The target was a Toprim domain-containing protein from Planococcaceae, possibly a single domain of it: MHAVLVVEGKTDARAVRRVVHSNVAILQTYGTMSEYDIEQLLEPYESEPLFTMFDRDRTGDRLRAQCDALFFEAVHLVPPEPNVEVAETPPDVLRLIVAPYYALRKKDWL

The starting design was an 85-residue minibinder: MAKHRSRRPVAGRISPEERIEDLEARREAVEAILEAADEDGGSSSKRNEQIKKVAQEVIAEFARLHEEAQKELEREQREQERDEQ

The two are predicted to dock like this:
Amino acid sequence: MHAVLVVEGKTDARAVRRVVHSNVAILQTYGTMSEYDIEQLLEPYESEPLFTMFDRDRTGDRLRAQCDALFFEAVHLVPPEPNVEVAETPPDVLRLIVAPYYALRKKDWL
Amino acid sequence: MAKHRSRRPVAGRISPEERIEDLEARREAVEAILEAADEDGGSSSKRNEQIKKVAQEVIAEFARLHEEAQKELEREQREQERDEQ
Repeated sequence: MHAVLVVEGKTDARAVRRVVHSNVAILQTYGTMSEYDIEQLLEPYESEPLFTMFDRDRTGDRLRAQCDALFFEAVHLVPPEPNVEVAETPPDVLRLIVAPYYALRKKDWL
Repeated sequence: MAKHRSRRPVAGRISPEERIEDLEARREAVEAILEAADEDGGSSSKRNEQIKKVAQEVIAEFARLHEEAQKELEREQREQERDEQ
């Protein structure tokens, strides 16, 4: 099964790759993406569960809102306080926030 | 245009019954992490306090997902009973 996890950049993708199942498609936004660009990014995965993990900041808030405007059932995973950046969030914290979601979680991890 | 089509449920392909079992097992694992962190609280660690807070938030999310899976199971049972009558 393939879930889709959208992150902001390469370092974020590297961080989340370590804590999600290998079958999860990790997709990166880049720069200032339009709604059309986001739709094109996700089109190959339209039948898969959609998750996001963007930074806890204004840019991340905007990206989450853009995804919500396009898709109804996105699940937003946000670095818990005091973390701001996904890439700098400790791996054991990232493992905890993905743990409830069967589609993301490594089967024997936790 | 319409806001657009809905995507598949987050739960993926496993049944509500299987999701409930998985959620219960994983909640127990997170509760064990929380309990271990509480026992180390006397050593005072900022990292330990963060783990406790995150574990508590995650346990709340498990409860929400468990309730959603229970509602889905009940809906399937009502639909099945209706189809059999």

The site centered on a hydrophobic stretch of the target formed by V93, L96, A99 and P100, with Y102 and the positively charged R105 nearby. The binder laid two helices across it, while its N-terminal loop reached toward target residues E46, E48 and L70. All structures and outcomes here were predicted by computation, and none was measured in an experiment. Each mutant was built on the best design so far, called the template, and compared with it.

The first mutant was I14V, in the binder's loop, where isoleucine rested against target Y102. The predicted call was worse. The mutant could not be placed on the target with confidence, so its contacts were unknown. Valine is one carbon smaller and may have reached the aromatic ring less well. The starting design remained the template.

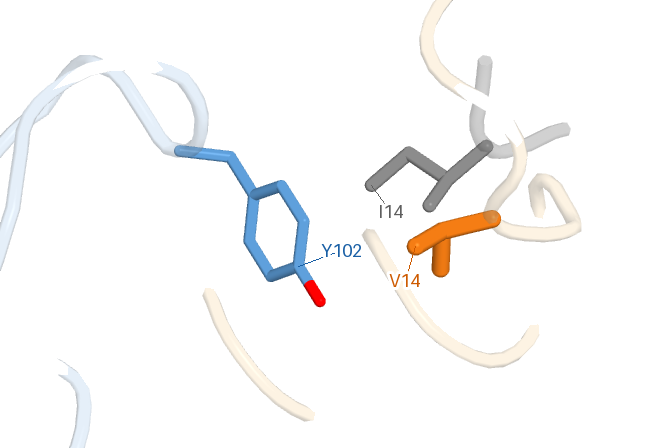
I14V beside target Y102, with the old side chain in gray, the new one in orange and the target in blue. Only one of the repeated predictions is pictured each time, with dashes for its possible hydrogen bonds; a bond that most other predictions lack is treated as absent in the text.

R7K/P9A changed the same loop. Binder R7 had hydrogen-bonded to the backbone of target Y45 and E48 and leaned on E46 and F71, while P9 grazed target P49 and E73. Predicted affinity improved, and this mutant became the template. K7 lay against target E73, and A9 brushed target E48 and P49. With the arginine's hydrogen bonds gone, along with the contact between binder Q50 and target V93, the contacts did not explain the gain.

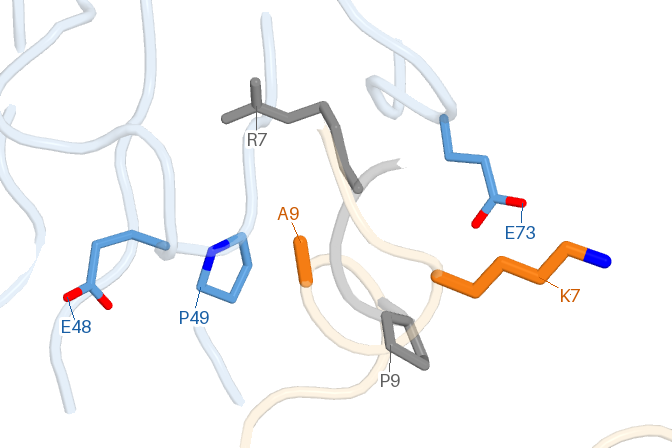
R7K/P9A near target E48, P49 and E73, with the old binder laid onto the new pose.

F62Y added a hydroxyl to a helix 2 ring that sat on target A99 and P100. Modelled engagement fell relative to the template, and the substitution was dropped. Tyrosine kept both contacts. Elsewhere, binder K53 gained a salt bridge to target E81 and Q50 regained target V93, while binder K3 left target A69. A polar hydroxyl may have been a poor match for this nonpolar patch.

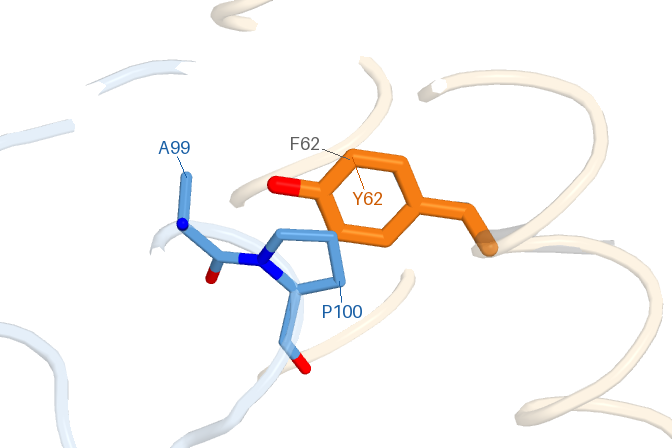
F62Y with target A99 and P100.

A29E put an acid on helix 1, where alanine touched target L110. With it, binding was predicted to improve, and E29 was carried forward. The glutamate still lay against L110, and binder K3 lost its contact with target A69. No new salt bridge appeared, although a negative charge may have suited a target segment that carries R105, K106 and K107.

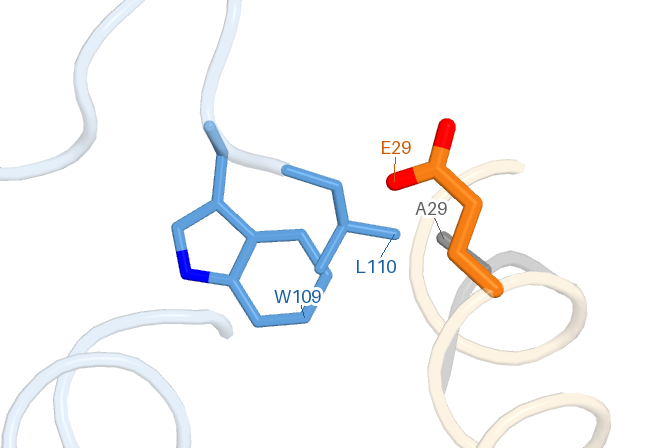
A29E with target W109 and L110.

R5T/I33N/F62Y spanned the loop and both helices. Binder R5 had no steady partner, I33 lay against target W109 and L110, and F62 covered target A99 and P100. Computed affinity decreased sharply, and the template stayed. T5 only skimmed target F72, N33 made no lasting contact, and Y62 kept just target P100. Binder V30 also lost target L96, though I51 gained target D92. Trading a hydrophobic isoleucine for an amide plausibly added to the cost already seen for F62Y.

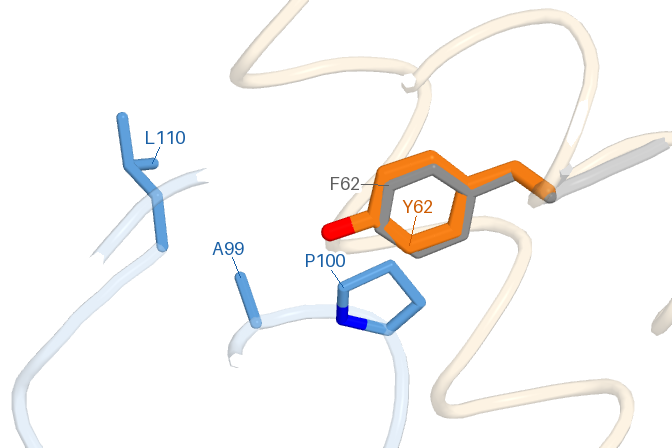
F62Y with target A99, P100 and L110.

In R5N/A55D/V58M, the unpartnered R5 changed along with two helix 2 residues: A55, which just reached target L96, and V58, which nestled against target L96, I97 and P100. The predicted call was far worse, and none was kept. The binder shifted, M58 lacked the contact with target P100, and V30 came away from target L96. N5 brushed target E46 and S47. D55 placed a charge beside the target's hydrophobic L96, a likely penalty, though the longer methionine may also have disturbed the fit.

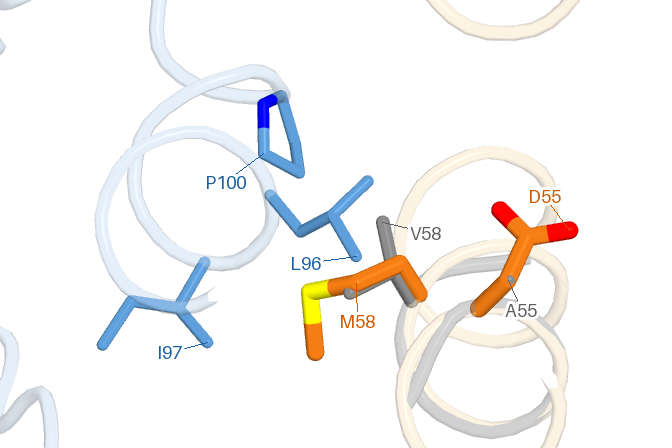
A55D/V58M with target L96, I97 and P100.

Next came I51Y, at a helix 2 position that touched target L96. Predicted affinity was about the same, so the template kept isoleucine. The tyrosine held on to L96 and also reached target D92, which suggested room for a larger side chain but little reward for it.

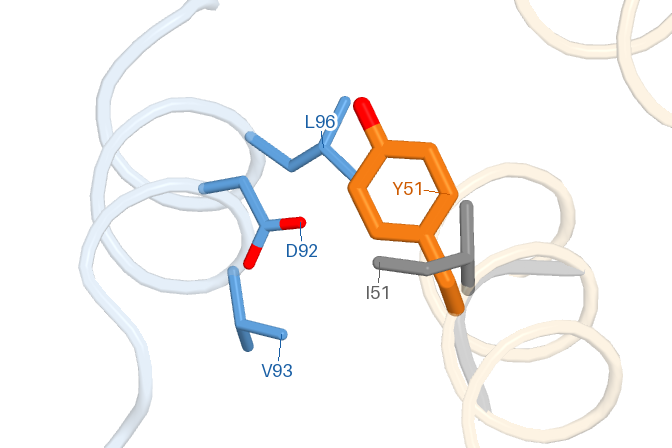
I51Y with target D92, V93 and L96.

D22S replaced the helix 1 aspartate that formed a salt bridge with target R105. Modelled engagement was greatly reduced, and D22 stayed. Serine sat against target Y102 instead, the binder moved, and I51 picked up target D92. A small neutral side chain cannot balance an arginine's charge, so the lost pairing was the likely cause.

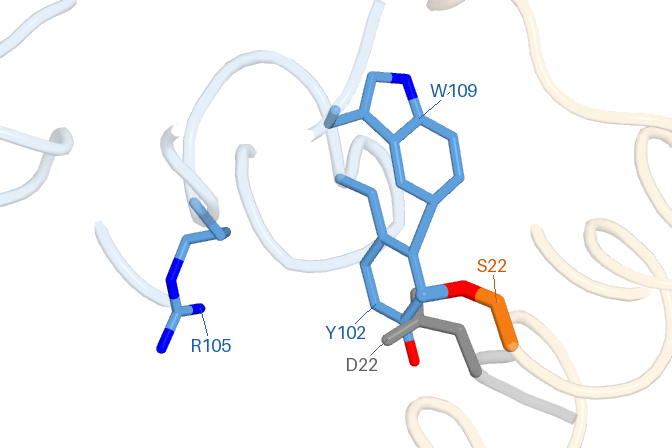
D22S with target Y102, R105 and W109.

G12A/K53R/F62I altered a loop glycine with no stable contact, a lysine that grazed target E81, and the phenylalanine on target A99 and P100. Binding was predicted to improve, and all three entered the template. In a shifted pose, R53 hydrogen-bonded to the backbone of target E81, I62 rested on target P100, and A12 remained free. The new hydrogen bond may have helped, as may a smaller but still nonpolar residue at 62, but no substitution could be credited alone.

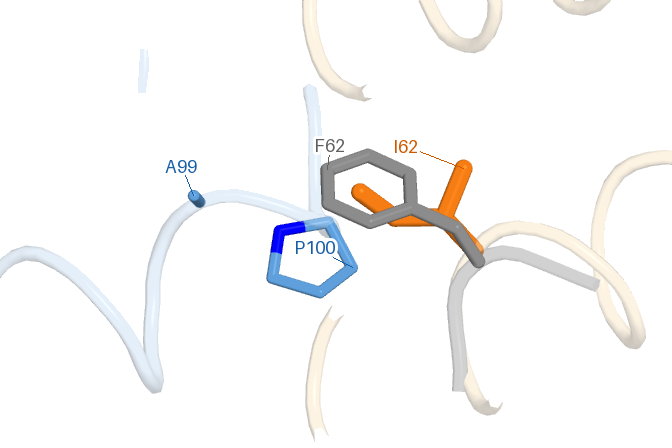
F62I with target A99 and P100.

R8N/R26W replaced two binder arginines. R8 had no steady partner, whereas R26 hydrogen-bonded to the backbone of target A99 and lay against target W109 and R105, close to the latter's like charge. Computed affinity decreased greatly, and the mutant was set aside. W26 still touched R105 and W109 but lost the hydrogen bond, and N8 skimmed target E73. The pose changed, bringing binder D22 onto target Y102 and Q50 onto target V93. The rigid indole may have been too bulky for this spot.

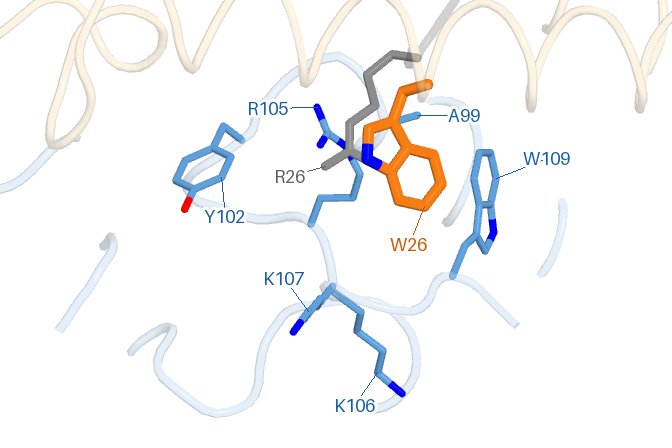
R26W with target A99, Y102, R105 and W109.

R26W/E29D/I51S changed that same arginine along with binder E29, then lightly touching target W109 and L110, and I51, which lay on target D92 and L96. The predicted call was far worse, and the template stood. No reliable pose emerged, so there were no contacts to interpret. The tryptophan shared with the previous mutant was a suspect, but shortening the acid or removing a hydrophobic side chain could also have mattered.

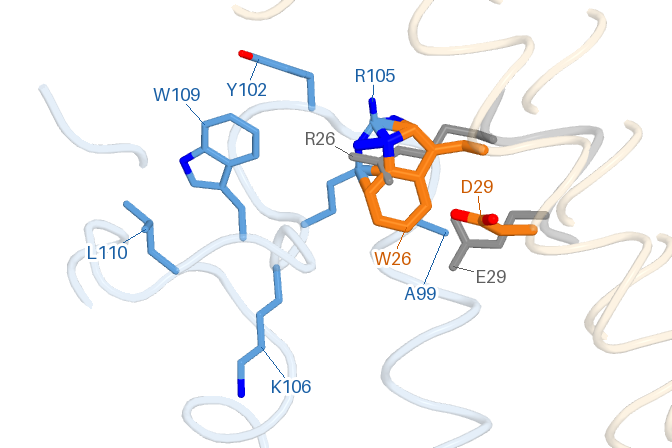
R26W/E29D with target A99, R105, W109 and L110.

R13N/I14L/E61D followed. Binder R13 grazed target M1, I14 rested on target Y102, and E61 touched target P100 while hydrogen-bonding to Y101. Predicted affinity was roughly maintained, and the template was unchanged. N13 and L14 kept their predecessors' contacts, but the shorter D61 lost both of its partners. New contacts, from binder A12 to target A103 and from binder Q50 and V54 to target V93, may have compensated. Leucine, unlike valine, also preserved the size of residue 14.

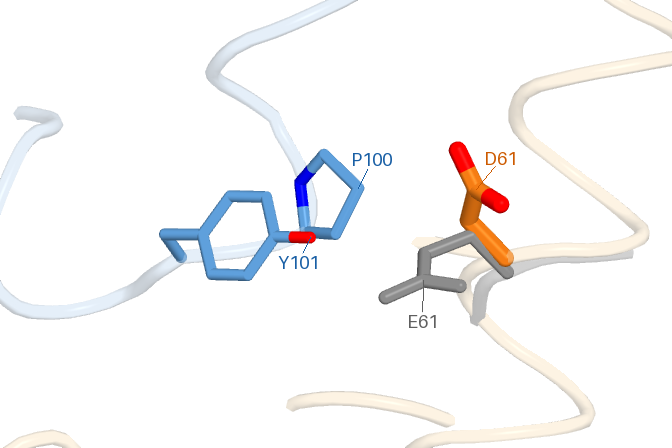
E61D with target P100 and Y101.

R26A/E61Q/L65Q replaced the arginine beside target A99, R105 and W109, together with two helix 2 residues that each contacted target P100 and Y101. Modelled engagement improved, making this the new template. A26 still touched target R105, Q61 preserved the glutamate's contacts, and Q65 only brushed its old partners. Binder E29 gained a salt bridge to target R95 and D22 settled against target Y102, while binder R47 lost its salt bridge to target D92 and I51 left target L96. Removing a positive charge beside R105 without adding tryptophan's bulk was a plausible reason, though R26A was never tested alone.

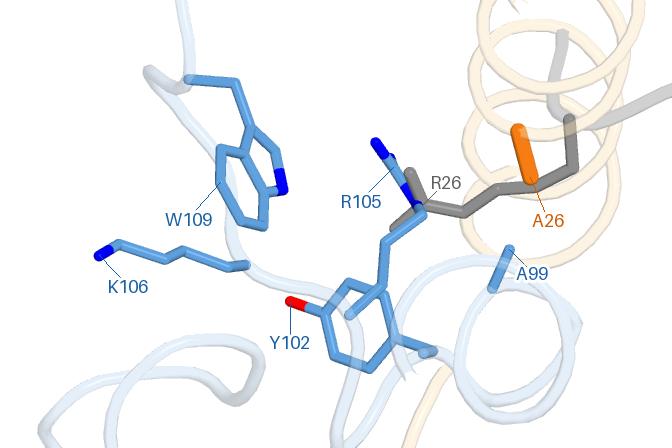
R26A with target A99, Y102, R105 and W109.

H4L/K7R changed two loop residues that by then had no steady hold on the target. Binding was predicted to stay about the same, and neither was adopted. L4 lay against target L70, R7 skimmed target Y45, E46 and E73, and binder R13 formed a salt bridge with target E48. Such contacts may have been worth little in a loop that was probably flexible.

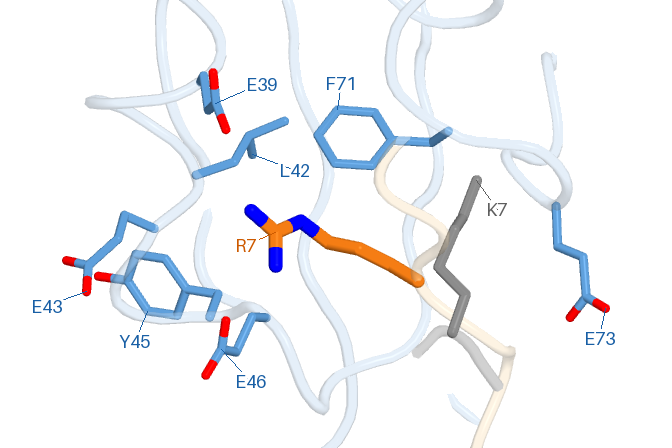
K7R with target Y45, E46, F71 and E73.

In E21R/D22L/K52A, binder E21 and K52 had no stable target contacts, while D22 paired with target R105 and touched Y102. Computed affinity decreased relative to the template, which was retained. R21 and A52 remained unengaged, and L22 kept Y102 without the salt bridge. Binder E29 and I33 also lost their hold on target R95. The loss of both charge pairs probably contributed.

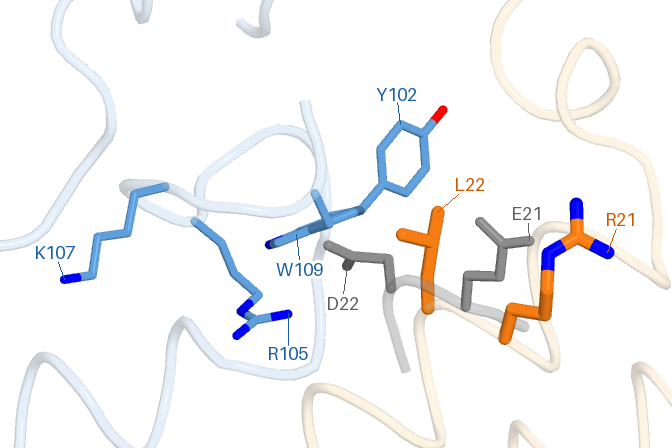
E21R/D22L with target Y102, R105, K107 and W109.

L23F enlarged a helix 1 residue that only just reached target P100. The predicted call was worse, and leucine stayed. Phenylalanine made the same faint contact, so the interface offered no clear explanation. The ring may have fitted less well between the binder's own helices.

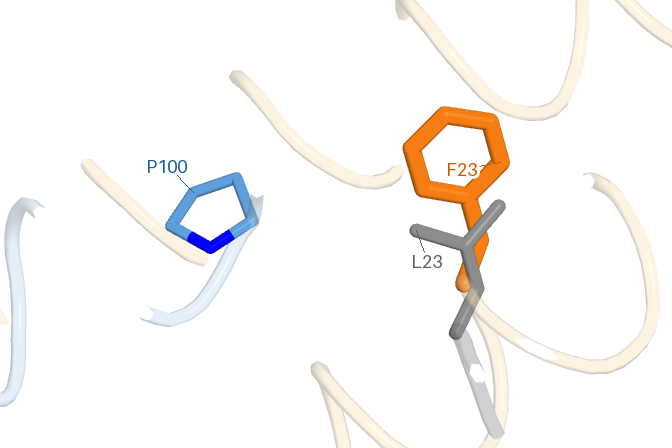
L23F with target P100.

D22L, on its own, replaced the aspartate that engaged target R105 and Y102. Predicted affinity worsened, and the substitution was not kept. Leucine touched Y102 but could not form the salt bridge. Binder E29 and I33 no longer lay against target R95, although R47 regained its pairing with target D92. Since serine and leucine both fell short, the negative charge was probably what mattered at 22.

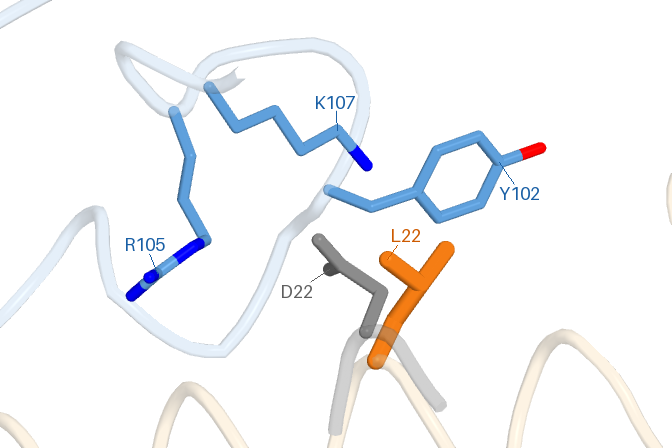
D22L with target Y102, R105 and K107.

The best design overall carried R7K/P9A/G12A/R26A/A29E/K53R/E61Q/F62I/L65Q and, with a confidently modelled interface, was predicted to be far better than the start: MAKHRSKRAVAARISPEERIEDLEAAREEVEAILEAADEDGGSSSKRNEQIKRVAQEVIAQIARQHEEAQKELEREQREQERDEQ

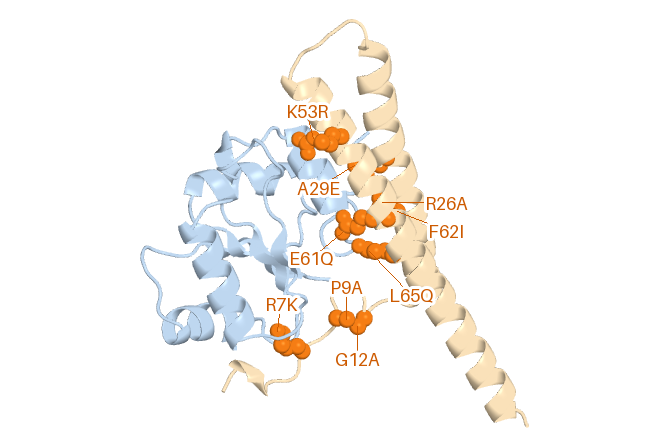
The whole final complex, with the target in pale blue, the binder in pale orange and the side chains that differ from the start as orange spheres.

Against this target, the predictions favored a nonpolar center with polar contacts around it. Binder V30, I33, V54, A55 and V58 gathered around target L96, V58 and I62 covered target P100, and isoleucine or leucine at binder position 14 met target Y102. The best-supported polar feature was the aspartate at binder position 22, paired with target R105. A glutamate at 29 also helped, and in the final model it bridged to target R95 and R105. Alanine at binder position 26, arginine at 53 reaching the backbone of target E81, and glutamine at 61 bonding to target Y101 were favored only in combination with other substitutions.

The predictions argued against removing the binder's charge at 22, shrinking 14 to valine, or placing tyrosine at 62 or phenylalanine at 23. Less directly, because they came in groups, they also argued against tryptophan at 26, methionine at 58, and polar or charged side chains at 33 and 55, where the binder faced the target's hydrophobic patch.